The starting design is an antibody Fv modelled against SHC-transforming protein 1-like, from a vertebrate. Every structure and binding outcome here is a computational prediction, not a measurement.

Target sequence: MRPFEDALKQQGVSPPLPDRGGGSPTPPGSSSPPPPPATASSSMEEALRRERWYHGKMSRHDAEQLLQEDGDFLVRESMTSRGQYVLTGLQQQHGKHLLLVDPHGVVRTKDRRFDSVSHLIGYHRDNQLPIISAGSELSLKQPVERQT

Starting design: VH: EVQLQESGPSLVKPSQTLSLTCSVTGDSVTSGAWSWIRKFPGNKLEYMGYIDKIGSTYYHPSLKSRISITRDTSKNQYYLQLNSVTTEDTATYYCASRRNSVWGAGTTVTVSS VL: DIVLTQSPATLSVTPGDSVSLSCRASQSVYYALHWYQQKSHESPRLLIKYANERASGIPSRFSGSGSGTDFTLSINSVETEDFGMYFCQQRETRNPTFGGGTKLEIK

Folding the sequences together gives this model.
Amino acid sequence: MRPFEDALKQQGVSPPLPDRGGGSPTPPGSSSPPPPPATASSSMEEALRRERWYHGKMSRHDAEQLLQEDGDFLVRESMTSRGQYVLTGLQQQHGKHLLLVDPHGVVRTKDRRFDSVSHLIGYHRDNQLPIISAGSELSLKQPVERQT
Amino acid sequence: EVQLQESGPSLVKPSQTLSLTCSVTGDSVTSGAWSWIRKFPGNKLEYMGYIDKIGSTYYHPSLKSRISITRDTSKNQYYLQLNSVTTEDTATYYCASRRNSVWGAGTTVTVSS
Amino acid sequence: DIVLTQSPATLSVTPGDSVSLSCRASQSVYYALHWYQQKSHESPRLLIKYANERASGIPSRFSGSGSGTDFTLSINSVETEDFGMYFCQQRETRNPTFGGGTKLEIK
Repeated sequence: MRPFEDALKQQGVSPPLPDRGGGSPTPPGSSSPPPPPATASSSMEEALRRERWYHGKMSRHDAEQLLQEDGDFLVRESMTSRGQYVLTGLQQQHGKHLLLVDPHGVVRTKDRRFDSVSHLIGYHRDNQLPIISAGSELSLKQPVERQT
Repeated sequence: EVQLQESGPSLVKPSQTLSLTCSVTGDSVTSGAWSWIRKFPGNKLEYMGYIDKIGSTYYHPSLKSRISITRDTSKNQYYLQLNSVTTEDTATYYCASRRNSVWGAGTTVTVSS
Repeated sequence: DIVLTQSPATLSVTPGDSVSLSCRASQSVYYALHWYQQKSHESPRLLIKYANERASGIPSRFSGSGSGTDFTLSINSVETEDFGMYFCQQRETRNPTFGGGTKLEIK
């Protein structure tokens, strides 16, 4: 999910910031609050390990190999960005990868904040709602369960 | 068009191993995921397990100590082995795609002395 | 295991009647619930996938509804070829399970 990048490029604003000493090299709009403490990230990870659709650290390529038909989905931790959780799903036989945690550490889609990744996934499944981002519309029909 | 056909013995003695073959035509056995399902007398269906596209297997918990699903890409087949059968394993056995959109015709296996 | 309870066990109808078959899951399966028809001496045939999507080639008189734990297969104006067994199946988990079936028979 790239709502942060797509929508946030439009929001590239932030209190710009202006700050040089603290600025990021490519400010997508925001000075961000610091990421959550490591303890909070550990709590999210512990909760996610209870979910059968959570695969832990996994590459984009490996995740795509597990998807077979539209509506298949899983959640993984990014191999390149610690604490970043990625929804991987299949849309029109193409793998789509959506970041679920914004630069401020908030679990969200473009339209809504959630208390956790599990809450975000459960909300969309309970209400039969796709997760929409620029260029992607992922239905959460069939969890791909972690290996035995 | 994918087609599936079961083959194997119709009679197996208790304590022996039941071995069934599913021949796949119209698709490569490595391009899909494939399952075994059985129907007991009395119309009870049981999903026994499947083998996925990369060769990983997933089994019904009650069977995992005695079931094996394997495949042979050169023959375009996949297999069921069920060890230590009893009369309670008497059923019609189906091979089917993992999402059960395509089914074989089924083969009835009786376990009896 | 997620238990699926189908009701009624037998449904006797006259061709032209409209009917509903029920499937109740012991815990939420969201919309990972599928329906199959099996006529005498045939293998099962997929009718409805993901609660409400008709499989390829299935007539529009068949429809599915529901989510979570309560699901319905509806047949609008039953035809003579529709008599047989109907099974629901959940595939939410790695251990898919089937309901016990509903027999649709001629009155």

Numbering is sequential along each chain. Binder residues carry HC (heavy chain) or LC (light chain), and residues without a prefix belong to the target.

The Fv sits on a polar surface made mostly of loops. HC Lys53 rests on Gln68, HC Arg99 forms salt bridges with Glu69 and Asp72, and HC Ser56 and HC Tyr58 hydrogen-bond to Gln147. LC Tyr30 lies against the helical Arg125 and Asp126, beside LC Tyr31 on Gln128. LC Tyr50 and LC Glu53 meet Lys141, while CDR-L3 follows the target from Gln142 to Arg146.

The first variant combines HC R98L with LC E92L. HC Arg98 only grazes Gln68, while LC Glu92 pairs with Arg125 and lies against Pro143. The variant ranks far worse than the start and has no reliable pose. Leucine cannot balance the charge of Arg125, a plausible cause, though either edit could be responsible.

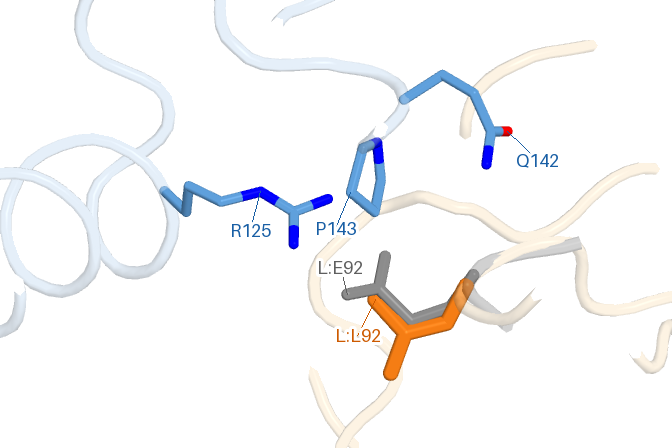
LC E92L near Arg125, Gln142 and Pro143, laid onto the earlier pose, with the old side chain gray, the new one orange and target residues blue. Only one of the repeated predictions is pictured each time, with dashes for its possible hydrogen bonds; the text goes by what most predictions agree on, which may be fewer bonds.

LC Y31F removes the hydroxyl from a CDR-L1 tyrosine that contacts Gln128 and Lys141 and hydrogen-bonds to the Leu140 backbone. The result is a predicted gain, and this becomes the running best. LC Phe31 keeps only the Gln128 contact, and LC Asn52 gains a hydrogen bond to that same glutamine. The bond to Leu140 seems dispensable, perhaps because the new one compensates.

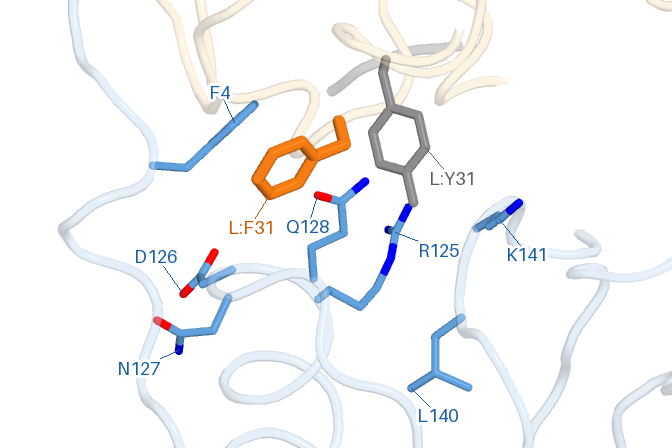
LC Y31F among target residues including Gln128, Leu140 and Lys141.

HC I54S comes with LC Y30V/N52E. HC Ile54 brushes Gln65 and Leu66, LC Tyr30 covers Arg125 and Asp126, and LC Asn52 bonds to Gln128. This variant is expected to be a much weaker binder than the running best. LC Val30 reaches only Arg125, the other new side chains make no lasting contact, and LC Arg94 loses its salt bridge to Glu145. These scattered losses probably add up.

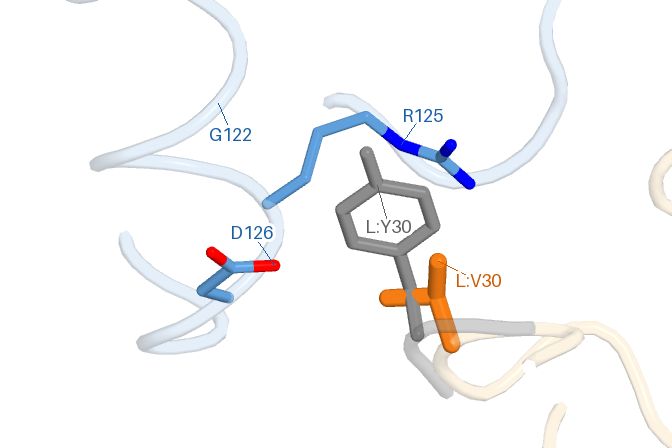
LC Y30V beside Gly122, Arg125 and Asp126.

HC G32S/D52I changes a CDR-H1 glycine with no stable target contact and a CDR-H2 aspartate at the fringe of Gln68. The pair outperforms the running best in silico and is carried forward. HC Ile52 now presses against Gln68, while HC Ser32 stays out of contact. Trading a charge for a branched nonpolar side chain may cover the glutamine better, but the serine could also help by shaping its loop.

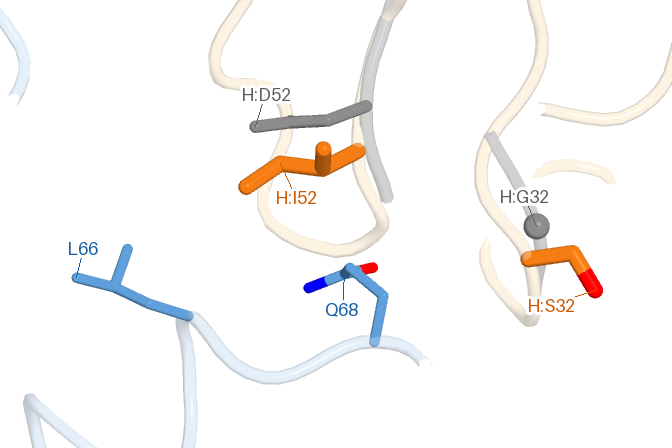
HC G32S/D52I with Leu66 and Gln68.

HC K53N shortens a CDR-H2 lysine that, in the running best, lies along Gln68 and hydrogen-bonds with it through each partner's backbone. The predicted loss is large. HC Asn53 bonds to the Gln65 backbone instead, HC Ile54 settles on Leu66, and LC Asn52 lets go of Gln128. The lysine's reach probably holds the loop on Gln68, and the new contacts appear to be a poor substitute.

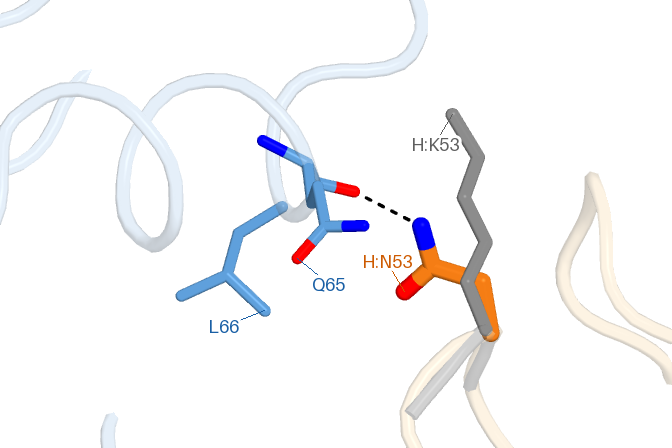
HC K53N near Gln65 and Leu66, with the old binder laid onto the new pose.

LC F31Y returns the hydroxyl to the ring that rests on Gln128. The variant ranks about level with the running best, which is kept. LC Tyr31 makes the same contact without recovering its bond to Leu140, and HC Ala33 moves against Gln68. Either ring seems to serve in this background, and the contacts do not explain why phenylalanine's earlier advantage has faded.

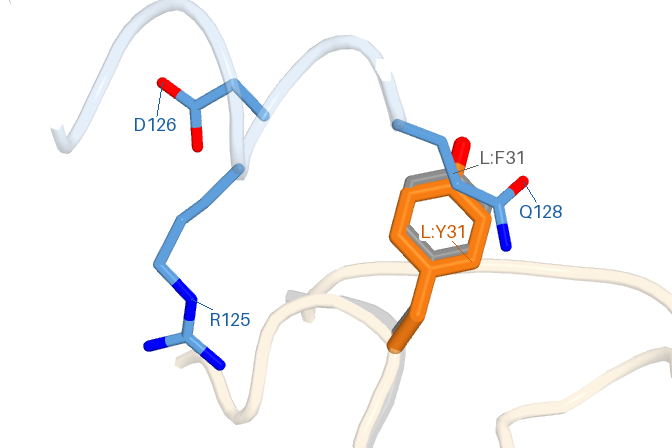
LC F31Y with Arg125, Asp126 and Gln128.

HC I52A and LC F31G/Y50L alter the side chains lying on Gln68, Gln128 and Lys141, respectively. The combination is far inferior by the score, and no dependable pose emerges. Each replacement is smaller, so lost surface across both chains is a likely reason, though no single edit can be blamed.

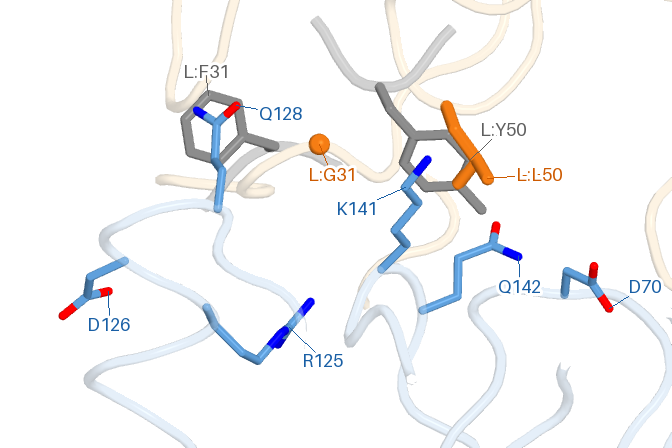
LC F31G/Y50L among target residues including Gln128, Lys141 and Gln142.

In HC S32G/R99K with LC F31R, the serine has no stable contact and the phenylalanine rests on Gln128. HC Arg99, in CDR-H3, pairs with Glu69 and Asp72 and bonds to the Asp70 backbone. This variant underperforms in silico. HC Lys99 still touches Glu69 but makes none of those polar links, and HC Gly32 skims Gln68. LC Arg31 bonds to Gln128 while LC Asn52 ceases to. Arginine's broad guanidinium group may bridge the acidic patch better than lysine's single amine, although the other edits cloud that reading.

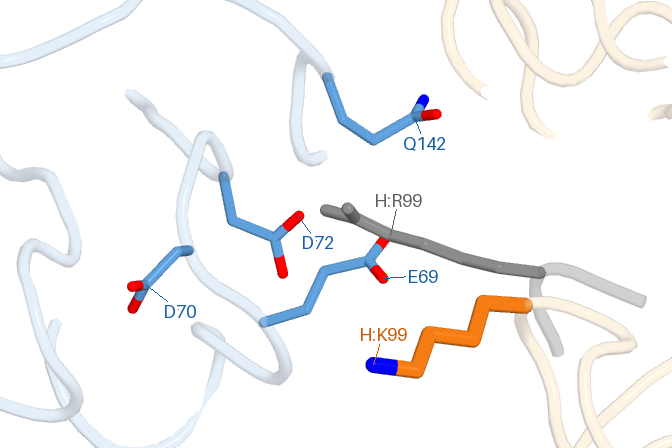
HC R99K facing Glu69, Asp70, Asp72 and Gln142.

LC Y30F takes the hydroxyl off the ring covering Arg125 and Asp126. Predicted binding is essentially unchanged, and the edit is not kept. LC Phe30 covers the same residues, suggesting that the ring does the work.

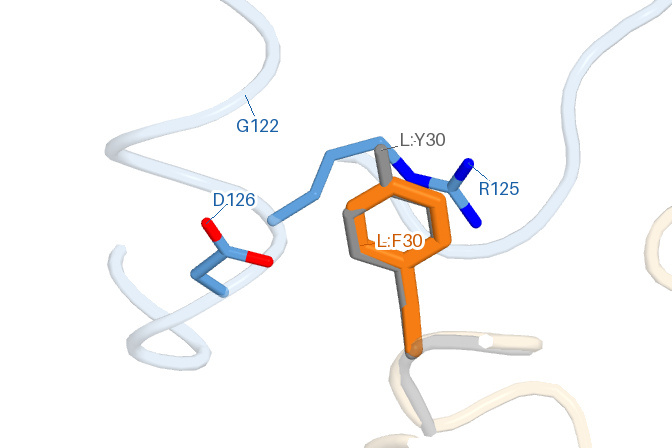
LC Y30F beside Gly122, Arg125 and Asp126.

LC Y30R puts a positive charge in place of that same tyrosine over Arg125 and Asp126. It ranks worse than the running best. LC Arg30 forms a salt bridge with Asp126 but also sits close to Arg125. Elsewhere, HC Arg98 pairs with Glu69, LC Arg94 approaches the like-charged Arg52, and LC Glu92 leaves Pro143. Repulsion may outweigh the new pairings, whereas a neutral ring can lie over both of the helix's charges.

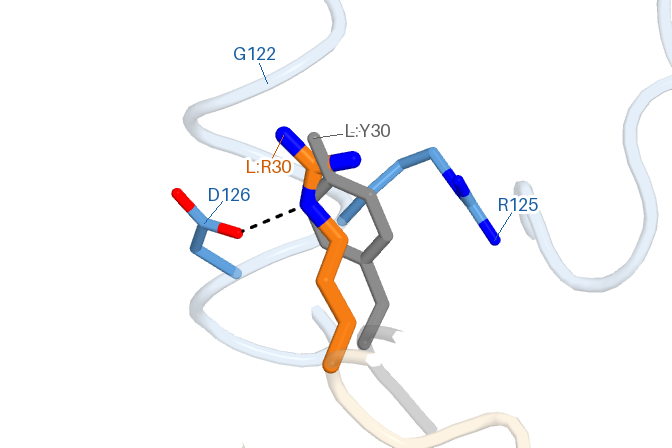
LC Y30R beside Gly122, Arg125 and Asp126.

HC Y58H is joined by LC F31L/E92S. HC Tyr58 lies on Gln147 and LC Phe31 on Gln128. LC Glu92 by now pairs with both Arg52 and Arg125, bonds to Arg52 through its own backbone, and touches Pro143. The outcome is a large predicted loss, with no trustworthy pose. Removing the acid between the arginines is a likely contributor, as with LC E92L, but neither variant tests this alone.

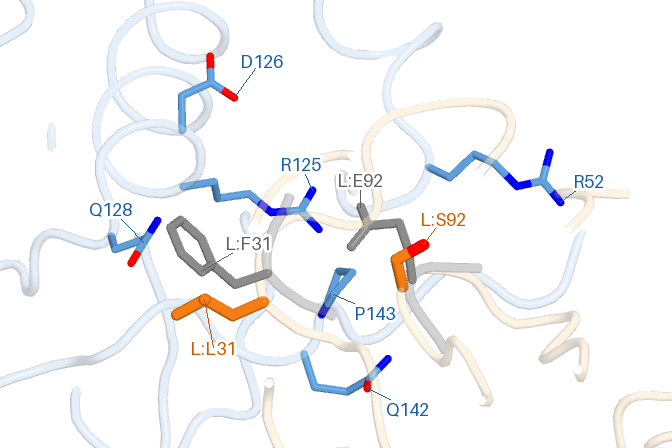
LC F31L/E92S among target residues including Arg52, Arg125, Gln128 and Pro143.

LC R94Q neutralizes a CDR-L3 arginine that lies along Glu145, holding it by a salt bridge and a backbone hydrogen bond, and also bonds to the Arg146 backbone and Thr148. The variant is on a par with the running best by the score and is not adopted. LC Gln94 gives up the salt bridge and Thr148 but keeps the rest. A long polar side chain apparently suffices without the charge.

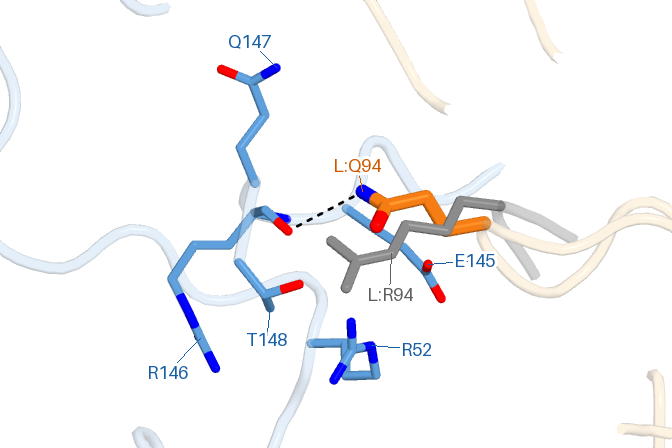
LC R94Q with Arg52 and the stretch from Glu145 to Thr148.

LC Y30D/Y50M replaces the tyrosine over Arg125 and Asp126 and the CDR-L2 tyrosine against Lys141. The variant is expected to be a far weaker binder, and its placement is too uncertain to read contacts from. An aspartate could be repelled by Asp126, and flexible methionine lacks a ring's flat face, so both edits are suspect.

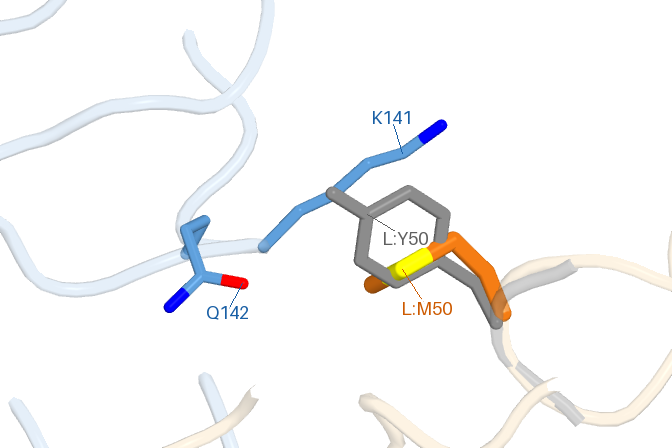
LC Y50M near Lys141 and Gln142, laid onto the earlier pose.

HC A33S/W34R comes with LC A55L. HC Ala33 makes glancing contact with Gln68, while HC Trp34 and LC Ala55 have no lasting contact with the target. This variant ranks better and becomes the running best. HC Ser33 hydrogen-bonds to Gln68 through its own backbone, and HC Ile54 closes onto Leu66. HC Arg34 and LC Leu55 remain off the interface. A small shift in the heavy-chain loops could explain the gain, but which edit drives it is unresolved.

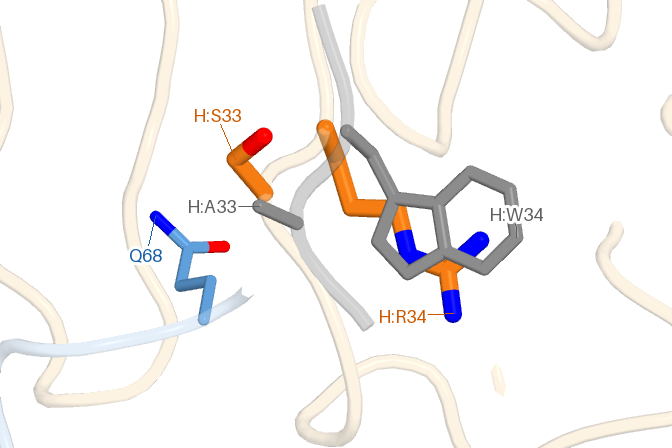
HC A33S/W34R with Gln68.

LC R94L puts a nonpolar side chain in place of the arginine that engages Glu145, the Arg146 backbone and Thr148. It underperforms the running best in silico and is dropped. LC Leu94 stays against Glu145 and keeps its backbone bond there, but loses the salt bridge, Arg146 and Thr148. HC Tyr58 also loses its bond to Gln147, though HC Thr57 gains one, and LC Glu92 loosens from Arg52. Since glutamine was tolerated, the missing bond to the Arg146 backbone probably matters more than the missing charge.

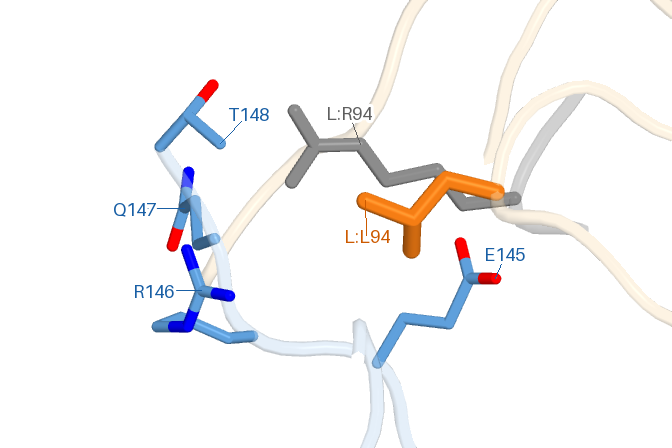
LC R94L with Glu145, Arg146, Gln147 and Thr148.

The best design overall carries HC G32S/A33S/W34R/D52I and LC Y31F/A55L. It ranks far better than the start, and its interface is predicted with confidence.

Final design: VH: EVQLQESGPSLVKPSQTLSLTCSVTGDSVTSSSRSWIRKFPGNKLEYMGYIIKIGSTYYHPSLKSRISITRDTSKNQYYLQLNSVTTEDTATYYCASRRNSVWGAGTTVTVSS VL: DIVLTQSPATLSVTPGDSVSLSCRASQSVYFALHWYQQKSHESPRLLIKYANERLSGIPSRFSGSGSGTDFTLSINSVETEDFGMYFCQQRETRNPTFGGGTKLEIK

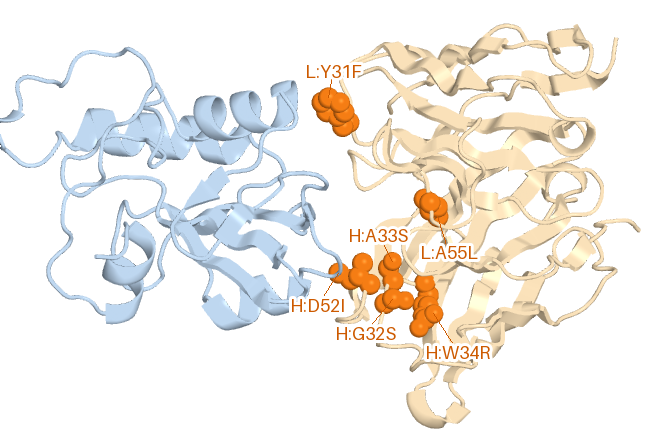
The final complex, with the target pale blue, the binder pale orange and side chains that differ from the start as orange spheres.

The predictions favor a binder that holds Gln68 closely, with lysine at HC 53, a backbone hydrogen bond from HC 33, and isoleucine at HC 54 on neighboring Gln65 and Leu66. They favor a neutral aromatic ring at LC 30 over Arg125 and Asp126, another at LC 31 on Gln128, and a long hydrogen-bonding side chain, arginine or glutamine, at LC 94 along Glu145 and Arg146. On less direct evidence from combined edits, they also favor arginine at HC 99 for Glu69 and Asp72, glutamate at LC 92 between Arg52 and Arg125, asparagine at LC 52 for Gln128, and tyrosines at LC 50 and HC 58 for Lys141 and Gln147.

The changes to avoid, by these predictions, are asparagine at HC 53, a charge at LC 30, leucine at LC 94, and shrinking several contact residues at once. A new salt bridge or hydrogen bond is not expected to help when it brings like charges together or displaces the contacts already holding a loop.